Researcher: The target is the Mor transcription activator domain-containing protein from Brochothrix thermosphacta.

Target sequence: MLEDKKAWNTVYKEIANYIGEEKTIRLFNAYKGTNIAFPMRLISRESVKKIIASGHPERSVNQLAVETGYSERNIRRLIKELKLESIEVLDNEHVL

Starting nanobody: QVQLVESGGGLVQAGGSLRLSCAASGRLSILANVGWFRQAPGKEREFVAVVDWADDETDYAHSVKGRFTISRDNAKNTVYLQMNSLKPEDTAVYYCAVLRIIGIGRGRLYWGQGTQVTVSS

Computed backbone of the complex, before any changes:
């Protein structure tokens, strides 16, 4: 029975320790019948790209990694994506 | 805004070497790529070399690989182009350029005034 948390799968028991049983049941009902995987990071890649692009230009890769919870390797990858996206836009606009 | 000043151009005999410098005003960040382009008389401007300011990754035009080396001095905000084994076909005005990311899908490109390199036979 959904109200008996002893019968719940472990992940839902753990979630309930943080948000309570009622909210956990609401979360389960929103997604039941589907297969979901939680990303390792709360902050999305696109949001991190926005932080990088709009942030103070003196931030280092290390500082961005600490602030976002992303690895330095992933931060460097996102910077390269931003640069490629900028080059492609410039080429399409024939700016030069 | 970024201002770029090239130096180090000149006249050199084939087989010789030159080192170009490009000093940037203001601090360059991990959001920048800095490179060199060149334009020979009667030709379109062409890519020569680039360095990624975030991780020092470099790339080169095929025609200069093995002969030219791009490098940087972060403390001086300066990019160098070491040109070895120069050929008459390397004769061109060499321009420094900075691409700076200013937003998602938005970059700004800054150019220097150019420095003449002439390679005599």
């Amino acid at each position: 029975m959904l109200e008996d948390k002893k019968a719940w799968n472990t992940v839902y028991k753990e979630i309930a320790n943080y948000i309570g049983e009622e909210k956990t049941i609401r979360l389960f009902n929103a997604y039941k019948g589907t297969n979901i995987a939680f990303p390792m990071r709360l902050i999305s890649r696109e949001s991190v790209k926005k932080i990088i692009a709009s942030g103070h230009p003196e931030r280092s890769v290390n500082q961005l990694a600490v602030e976002t919870g992303y690895s330095e390797r992933n931060i460097r990858r996102l910077i390269k994506e931003l640069k490629l996206e900028s080059i492609e836009v410039l080429d399409n606009e024939h700016v030069l | 805004q970024v201002q770029l000043v090239e130096s180090g151009g000149g006249l050199v005999q084939a087989g010789g070497s030159l080192r170009l410098s490009c000093a940037a005003s203001g601090r360059l960040s991990i959001l920048a790529n800095v490179g060199w382009f060149r334009q020979a008389p009667g030709k379109e401007r062409e890519f020569v070399a680039v360095v990624d300011w975030a991780d020092d990754e470099t790339d080169y035009a095929h025609s200069v690989k093995g002969r030219f080396t791009i490098s940087r001095d972060n403390a001086k905000n300066t990019v160098y182009l070491q040109m070895n084994s120069l050929k008459p076909e390397d004769t061109a005005v060499y321009y420094c350029a900075v691409l700076r990311i200013i937003g998602i899908g938005r970059g700004r490109l800054y150019w220097g005034q150019g420095t003449q390199v002439t390679v005599s036979s």

Modeller: All structures and binding outcomes here are computational predictions, and none has been measured.

Researcher: Numbering sequentially along each chain, the first round changes the binder's glutamate 57 to aspartate, in CDR2. What happens?

Modeller: Predicted affinity is essentially unchanged, so the starting design remains the current lead. Both acids form a salt bridge with the target's Lys80, which suggests the shorter one reaches far enough.

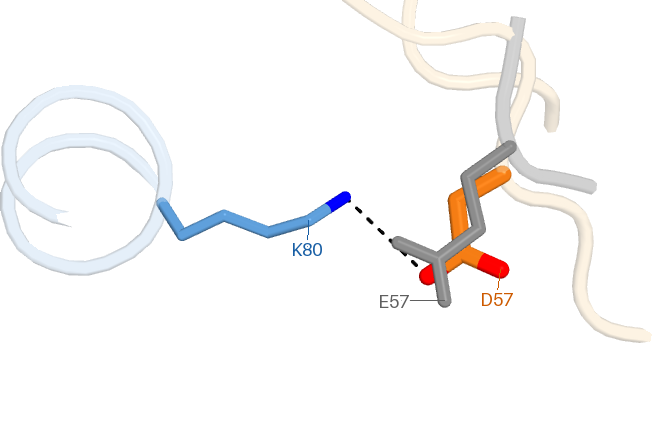
Glutamate 57 to aspartate beside target Lys80, with the old side chain gray, the new one orange and target residues blue. The close-ups each come from a single predicted structure, whose polar contacts are dashed; a bond that most other predictions lack is treated as absent in the text.

Researcher: What about arginine 27 to asparagine, serine 29 to leucine and leucine 31 to glutamine, in CDR1?

Modeller: Predicted binding is far weaker. In the current lead, Arg27 grazes the target's Glu58, Ser29 has no steady partner, and Leu31 packs against the target's Ile52. Polar glutamine may suit that greasy contact poorly, but the variant has no reliable pose to inspect.

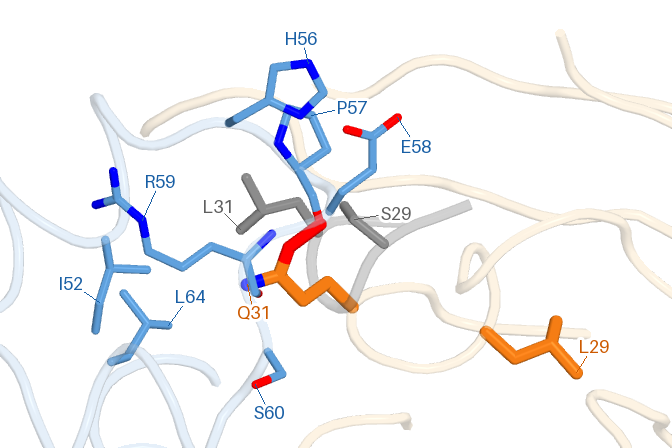
Leucine 31 to glutamine and serine 29 to leucine, with target Ile52 and the stretch from His56 to Ser60.

Researcher: And serine 29 to leucine alone?

Modeller: Predicted affinity falls, though less steeply, and the pose is again uncertain. Serine has no lasting contact to lose, so contacts don't explain this.

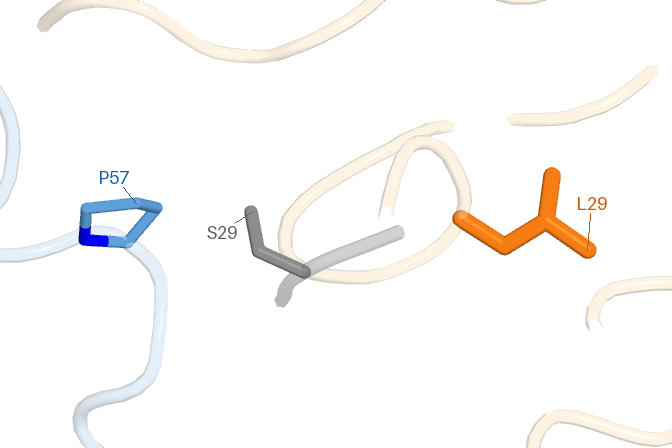
Serine 29 to leucine near target Pro57, overlaid on the current lead's pose.

Researcher: Next come aspartate 52 to tyrosine in CDR2, with isoleucine 101 to tryptophan and isoleucine 104 to lysine in CDR3.

Modeller: These are expected to reduce affinity sharply, and no dependable pose emerges. The binder's Asp52 pairs with the target's Lys80 and Lys83, which neutral tyrosine cannot do. Ile101 packs against target Leu82 and Lys83, where tryptophan may be too bulky. Ile104 lies on target Lys49, Lys50 and Ala53, where another lysine could be repelled. Any of these could contribute.

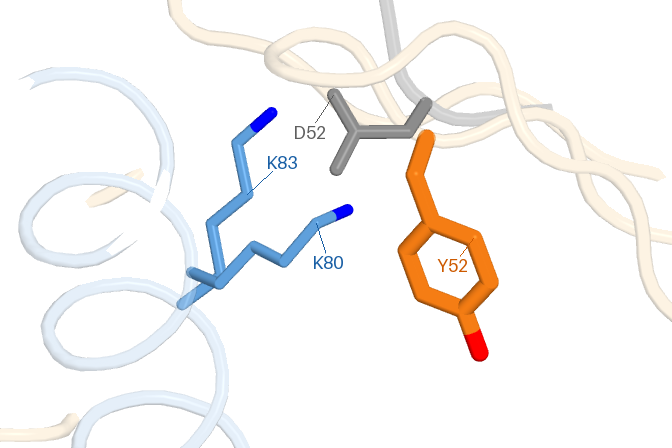
Aspartate 52 to tyrosine, overlaid on the current lead's pose, with target Lys80 and Lys83.

Researcher: How does alanine 54 to leucine fare, in CDR2?

Modeller: Predicted affinity rises, and this becomes the current lead. Alanine touches the target's Ile79 and makes a backbone hydrogen bond to its Arg76. Leucine gives up that bond but packs against Arg76, Ile79 and Lys80. Arginine and lysine have long hydrocarbon stems, so a larger nonpolar side chain plausibly covers more of this helix. The binder's framework Phe37 also gains contact with target Val95.

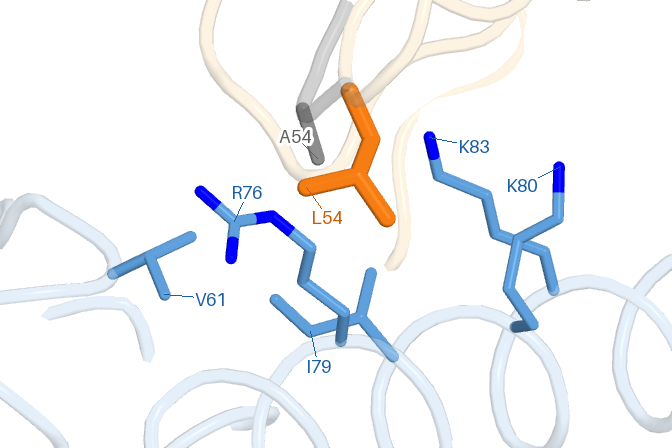
Alanine 54 to leucine among target Val61, Arg76, Ile79, Lys80 and Lys83.

Researcher: On that background, what about serine 29 to threonine, leucine 31 to tyrosine and, in CDR3, glycine 107 to serine?

Modeller: Predicted binding is much weaker, despite new hydrogen bonds. Tyr31 trades leucine's packing on target Ile79 for packing and a hydrogen bond at target Ile52, and Ser107 bonds to target Ser86. Thr29 only brushes target Glu58, which serine packs against in this lead. The binder's Phe37 and Ile101 lose target Val95 and Ala53 respectively, so the new bonds may not repay the lost packing.

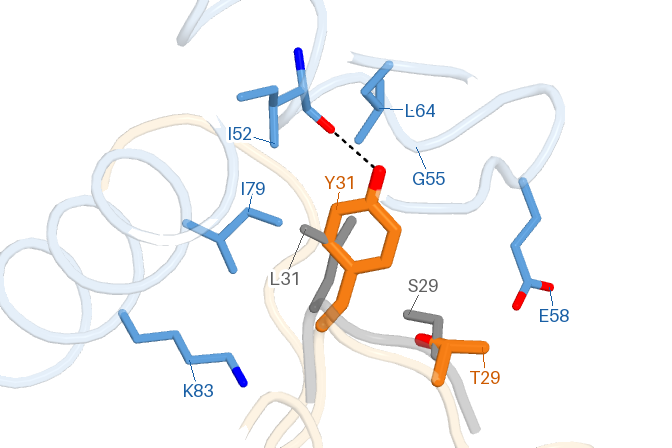
Leucine 31 to tyrosine and serine 29 to threonine, with target Ile52, Glu58 and Ile79.

Researcher: Suppose we take alanine 32 to glutamine and valine 34 to alanine in CDR1, plus aspartate 52 to glutamine?

Modeller: Predicted affinity falls steeply, with no trustworthy pose. In the current lead, Ala32's backbone bonds to target Lys83, and Val34 skims target Leu96. Glutamine at 52 stays polar but lacks the charge for the lysine salt bridges, a plausible cause that this combination cannot isolate.

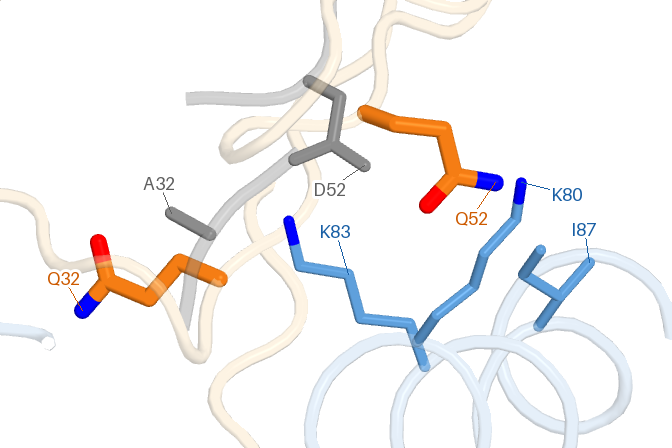
Aspartate 52 to glutamine and alanine 32 to glutamine, with target Lys80, Lys83 and Ile87.

Researcher: Within CDR2, what about aspartate 52 to tryptophan, leucine 54 to tryptophan and aspartate 55 to glutamine?

Modeller: The set is expected to reduce affinity greatly, and its placement is uncertain. The binder's Asp52 and Asp55 both pair with target Lys80. Removing those charges while putting a large ring in place of Leu54 probably spoils both attraction and fit.

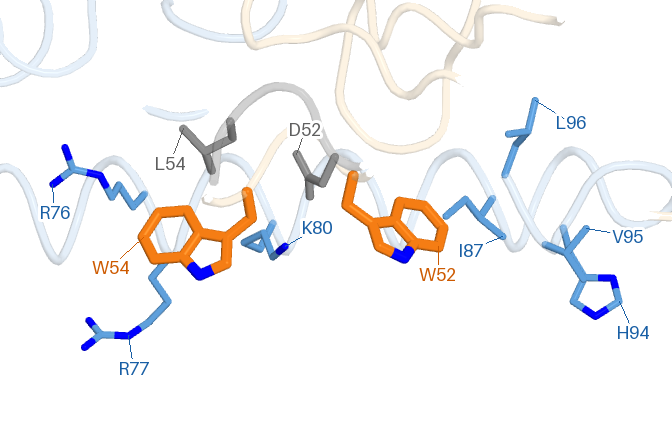
Leucine 54 to tryptophan and aspartate 52 to tryptophan, overlaid on the current lead's pose near target Arg76, Lys80 and Ile87.

Researcher: What does serine 29 to tyrosine do?

Modeller: Predicted binding is weaker. Tyrosine keeps serine's contact with target Glu58 and adds packing on target Arg59 and a hydrogen bond to its backbone, while binder Arg27 gains a salt bridge to Glu58. However, the binder's Asn33, Phe37 and Ile101 lose contacts with the target's Leu96, Val95 and Ala53 respectively. The bulkier residue may shift the nanobody, with costs far from the mutation.

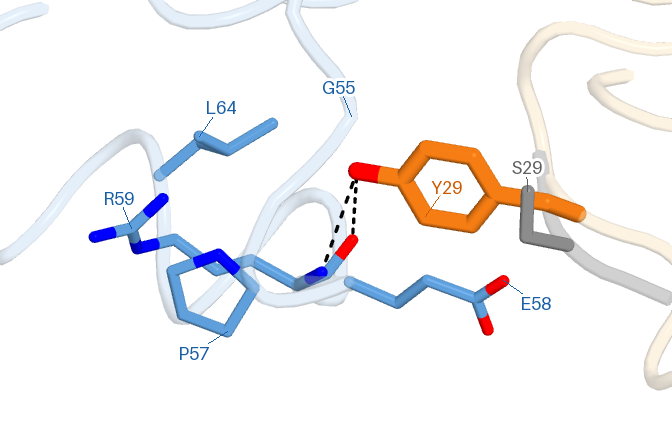
Serine 29 to tyrosine beside target Pro57, Glu58 and Arg59.

Researcher: Now asparagine 33 to threonine in CDR1, with arginine 100 to glutamate and isoleucine 101 to valine in CDR3?

Modeller: Together they are expected to enhance affinity, and they join Leu54 in the current lead. Thr33 gives up asparagine's hydrogen bonds to target Lys83 and Leu96. Val101 keeps isoleucine's packing on target Ala53, Leu82 and Lys83, and neither residue at 100 has a steady partner. The binder's Phe37 and Val50 leave the target's tail, while Ile102 gains target Asp91, and Gly105 and Arg106 gain target Val89. A reseated CDR3 may be the benefit, but no single mutation can take credit.

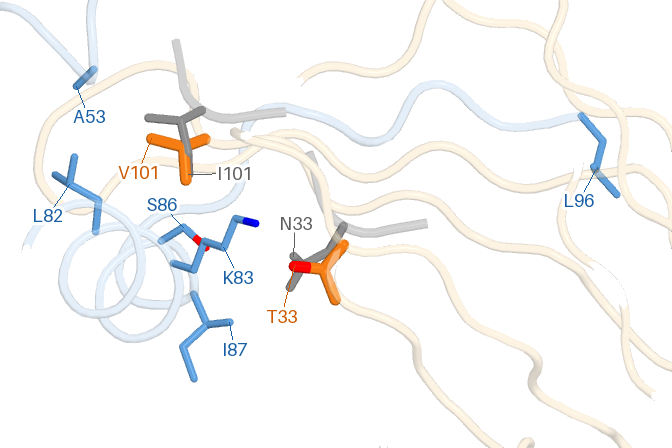
Isoleucine 101 to valine and asparagine 33 to threonine, with target Ala53, Leu82, Lys83 and Leu96.

Researcher: What follows from glutamate 100 to leucine, isoleucine 102 to valine and arginine 106 to lysine, all in CDR3?

Modeller: Predicted affinity holds about level, so the current lead stays. Position 100 still has no partner. Val102 loses isoleucine's contact with target Asp91, and Lys106 loses arginine's salt bridge there and its packing on target Val89. The loop's backbone bonds to target Ser86 and Val89 also go, but binder Leu99 gains target Ile87 and Leu90, which may compensate.

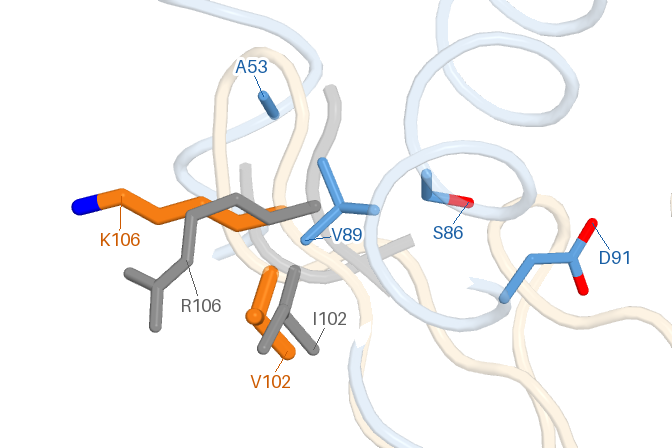
Arginine 106 to lysine and isoleucine 102 to valine, with target Ala53, Ser86, Val89 and Asp91.

Researcher: And serine 29 to arginine, leucine 31 to glutamine and leucine 54 to isoleucine?

Modeller: Predicted binding is far weaker, and the pose is unresolved. Ser29 rests on target Glu58, Leu31 lightly touches target Ile52 and Ile79, and Leu54 covers target Arg76, Ile79 and Lys80. Enlarging position 29 has been unfavorable before, though polarity at 31 or altered branching at 54 could also matter.

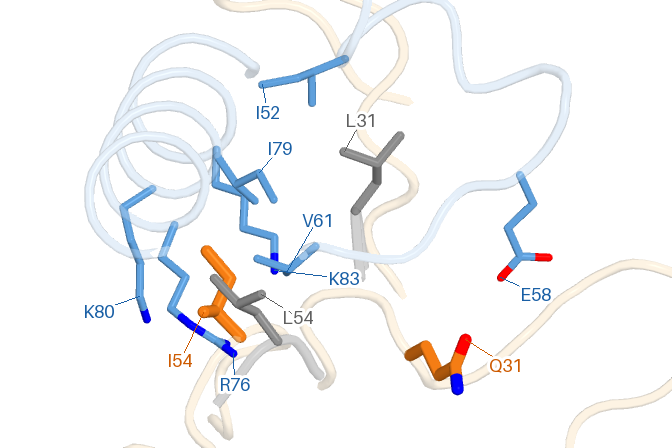
Leucine 54 to isoleucine and leucine 31 to glutamine, overlaid on the current lead's pose with target Ile52, Arg76, Ile79 and Lys80.

Researcher: How about threonine 33 to proline, aspartate 55 to glutamine and, in CDR3, arginine 108 to tyrosine?

Modeller: There is a large fall in predicted affinity, without a credible pose. The binder's Asp55 pairs with target Lys80 and its Arg108 with target Asp91, and neutral replacements cannot form those salt bridges. Thr33 only grazes target Lys83, but proline could distort the backbone.

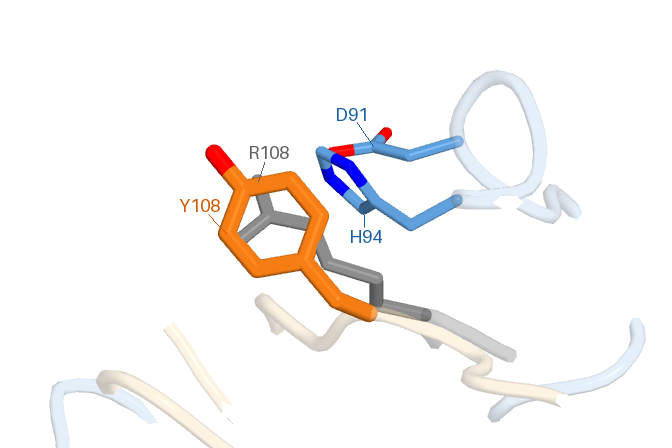
Arginine 108 to tyrosine, overlaid on the current lead's pose beside target Asp91 and His94.

Researcher: What if CDR3 takes isoleucine 102 to valine, isoleucine 104 to valine and leucine 109 to valine?

Modeller: Predicted binding is stronger, and all three enter the current lead. Val102 lets go of target Asp91, while Val104 keeps target Lys49 and Lys50 and adds Leu82. Val109 packs on target Val95 and Leu96, where leucine only brushed His94. The binder's Phe37 and Leu99 also reach Leu96, and Leu99 gains target Ile87. Smaller side chains may let these nonpolar surfaces settle together, outweighing lost contacts with target Ser86 and Val89.

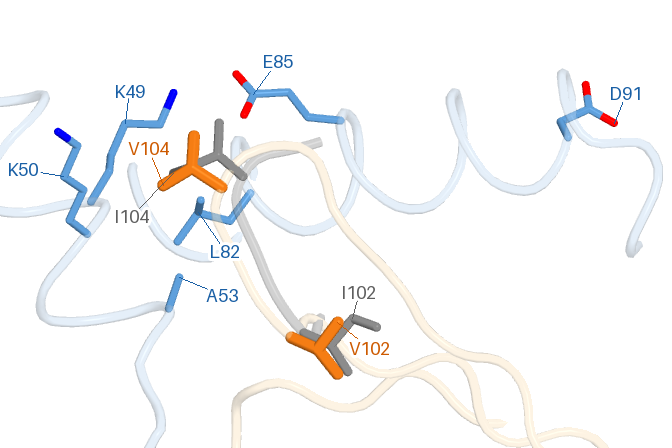
Isoleucine 104 to valine and isoleucine 102 to valine, with target Lys49, Lys50, Ala53, Leu82 and Asp91.

Researcher: And glycine 107 to arginine by itself?

Modeller: That is expected to reduce affinity substantially. Glycine hardly meets target Ser86 and Leu90, whereas arginine packs on Ser86 and makes backbone bonds to target Glu88 and Leu90. Yet the binder's Phe37 and Leu99 lose target Leu96, and Leu99 also loses target Ile87. Glycine's small size or flexibility may be what permits that packing.

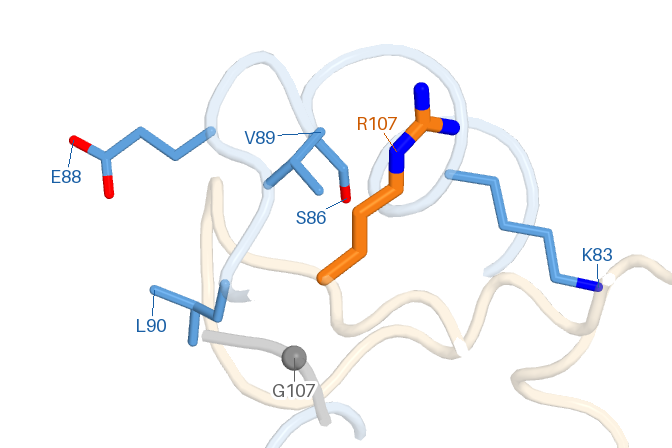
Glycine 107 to arginine among target Lys83, Ser86, Glu88, Val89 and Leu90.

Researcher: What about aspartate 56 to glycine in CDR2, with glutamate 57 to aspartate and arginine 106 to lysine?

Modeller: Predicted affinity barely moves, and the current lead is kept. Position 56 has no steady partner either way, Asp57 preserves the bridge to target Lys80, and Lys106, like arginine, just skims target Ser86. Binder Leu54 trades target Arg76 and Lys80 for Val61, so its exact seat seems adjustable.

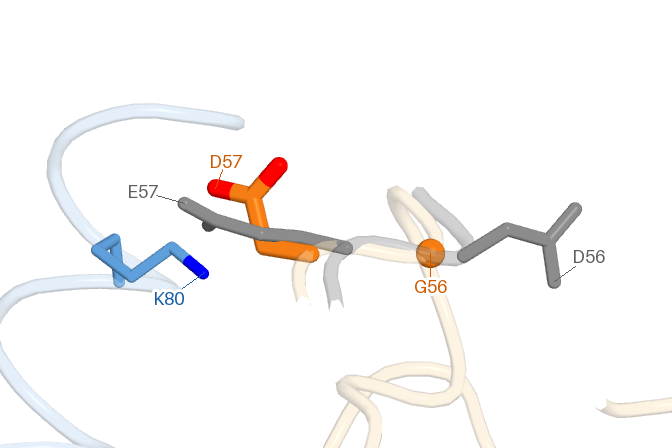
Glutamate 57 to aspartate and aspartate 56 to glycine, with target Lys80.

Researcher: In CDR3, what comes of valine 101 to tyrosine, glycine 105 to histidine and arginine 106 to histidine?

Modeller: Predicted binding becomes much weaker. The histidines touch the target as lightly as their predecessors. Tyr101 keeps target Ala53 and Leu82 but loses Lys83, and binder Val104 slips off target Lys49 and Leu82. The ring may crowd a spot that fits valine, though the histidines could share the blame.

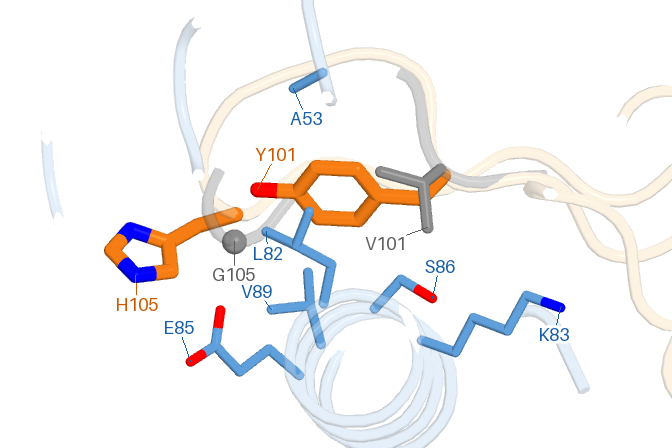
Valine 101 to tyrosine and glycine 105 to histidine, with target Ala53, Leu82, Lys83, Glu85 and Val89.

Researcher: And leucine 31 to serine, glutamate 57 to tryptophan and arginine 106 to serine?

Modeller: Predicted affinity falls a long way. Ser31 loses leucine's light contacts around target Ile52, while position 106 remains marginal. Trp57 cannot keep the salt bridge to target Lys80, and the binder's Asp52 and Leu54 lose their bridge and packing there too. That loosened grip is a likely contributor.

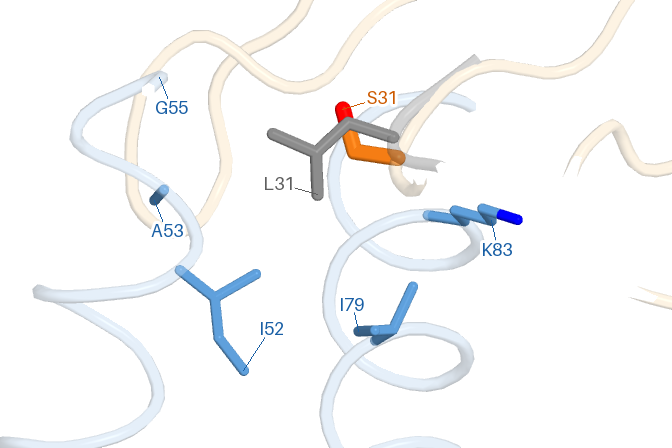
Leucine 31 to serine, with target Ile52, Ala53, Gly55, Ile79 and Lys83.

Researcher: What about aspartate 52 to tryptophan alone?

Modeller: Predicted binding is weaker. Tryptophan packs on target Lys83, Leu84 and Ile87, but forfeits aspartate's salt bridges to Lys80 and Lys83, and binder Leu54 also leaves Lys80. Charge appears more useful here than added nonpolar surface.

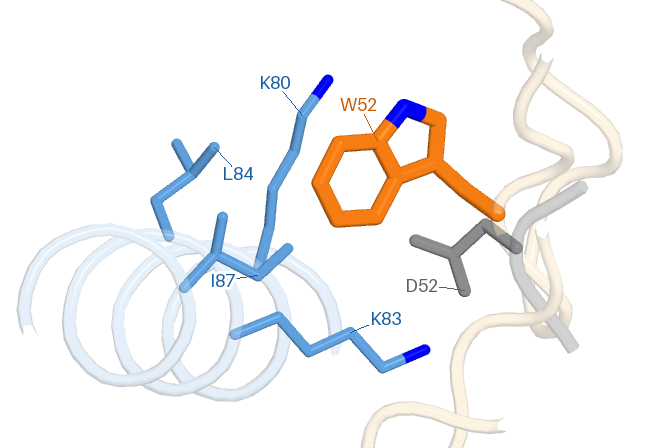
Aspartate 52 to tryptophan, with target Lys80, Lys83, Leu84 and Ile87.

Researcher: Which design comes out best overall?

Modeller: The current lead, carrying Thr33, Leu54, Glu100, Val101, Val102, Val104 and Val109. Its predicted binding is far stronger than the starting design's, and its interface is modelled with confidence.

Final nanobody: QVQLVESGGGLVQAGGSLRLSCAASGRLSILATVGWFRQAPGKEREFVAVVDWLDDETDYAHSVKGRFTISRDNAKNTVYLQMNSLKPEDTAVYYCAVLEVVGVGRGRVYWGQGTQVTVSS

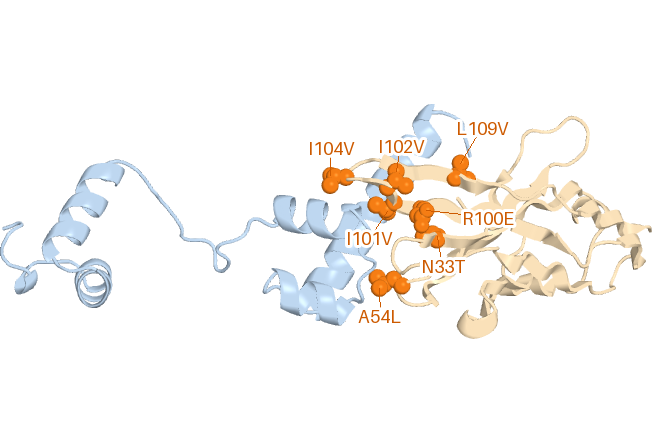
The whole final complex, with the target pale blue, the binder pale orange and side chains that differ from the start as orange spheres.

Researcher: So what does this target want from a binder?

Modeller: The predictions favor acids at binder positions 52, 55 and 57 around target Lys80, with Asp52 also pairing with Lys83, which the backbones of binder Ile30 and Ala32 hold too. Either acid serves at 57, and leucine beats alanine at 54, against target Ile79. They favor compact nonpolar residues in CDR3: Val101 and Val104 around target Leu82, and Leu99 and Val109 joining framework Phe37 and Trp111 on target Leu96. Several of these preferences rest on combined mutations. Binder positions 56, 100 and 106 look more tolerant.

The predictions argue against neutralizing those acids, enlarging the binder's Ser29 or Gly107 and, less certainly, replacing its Leu31 or putting rings at 101. New hydrogen bonds seem a poor trade when they displace packing elsewhere.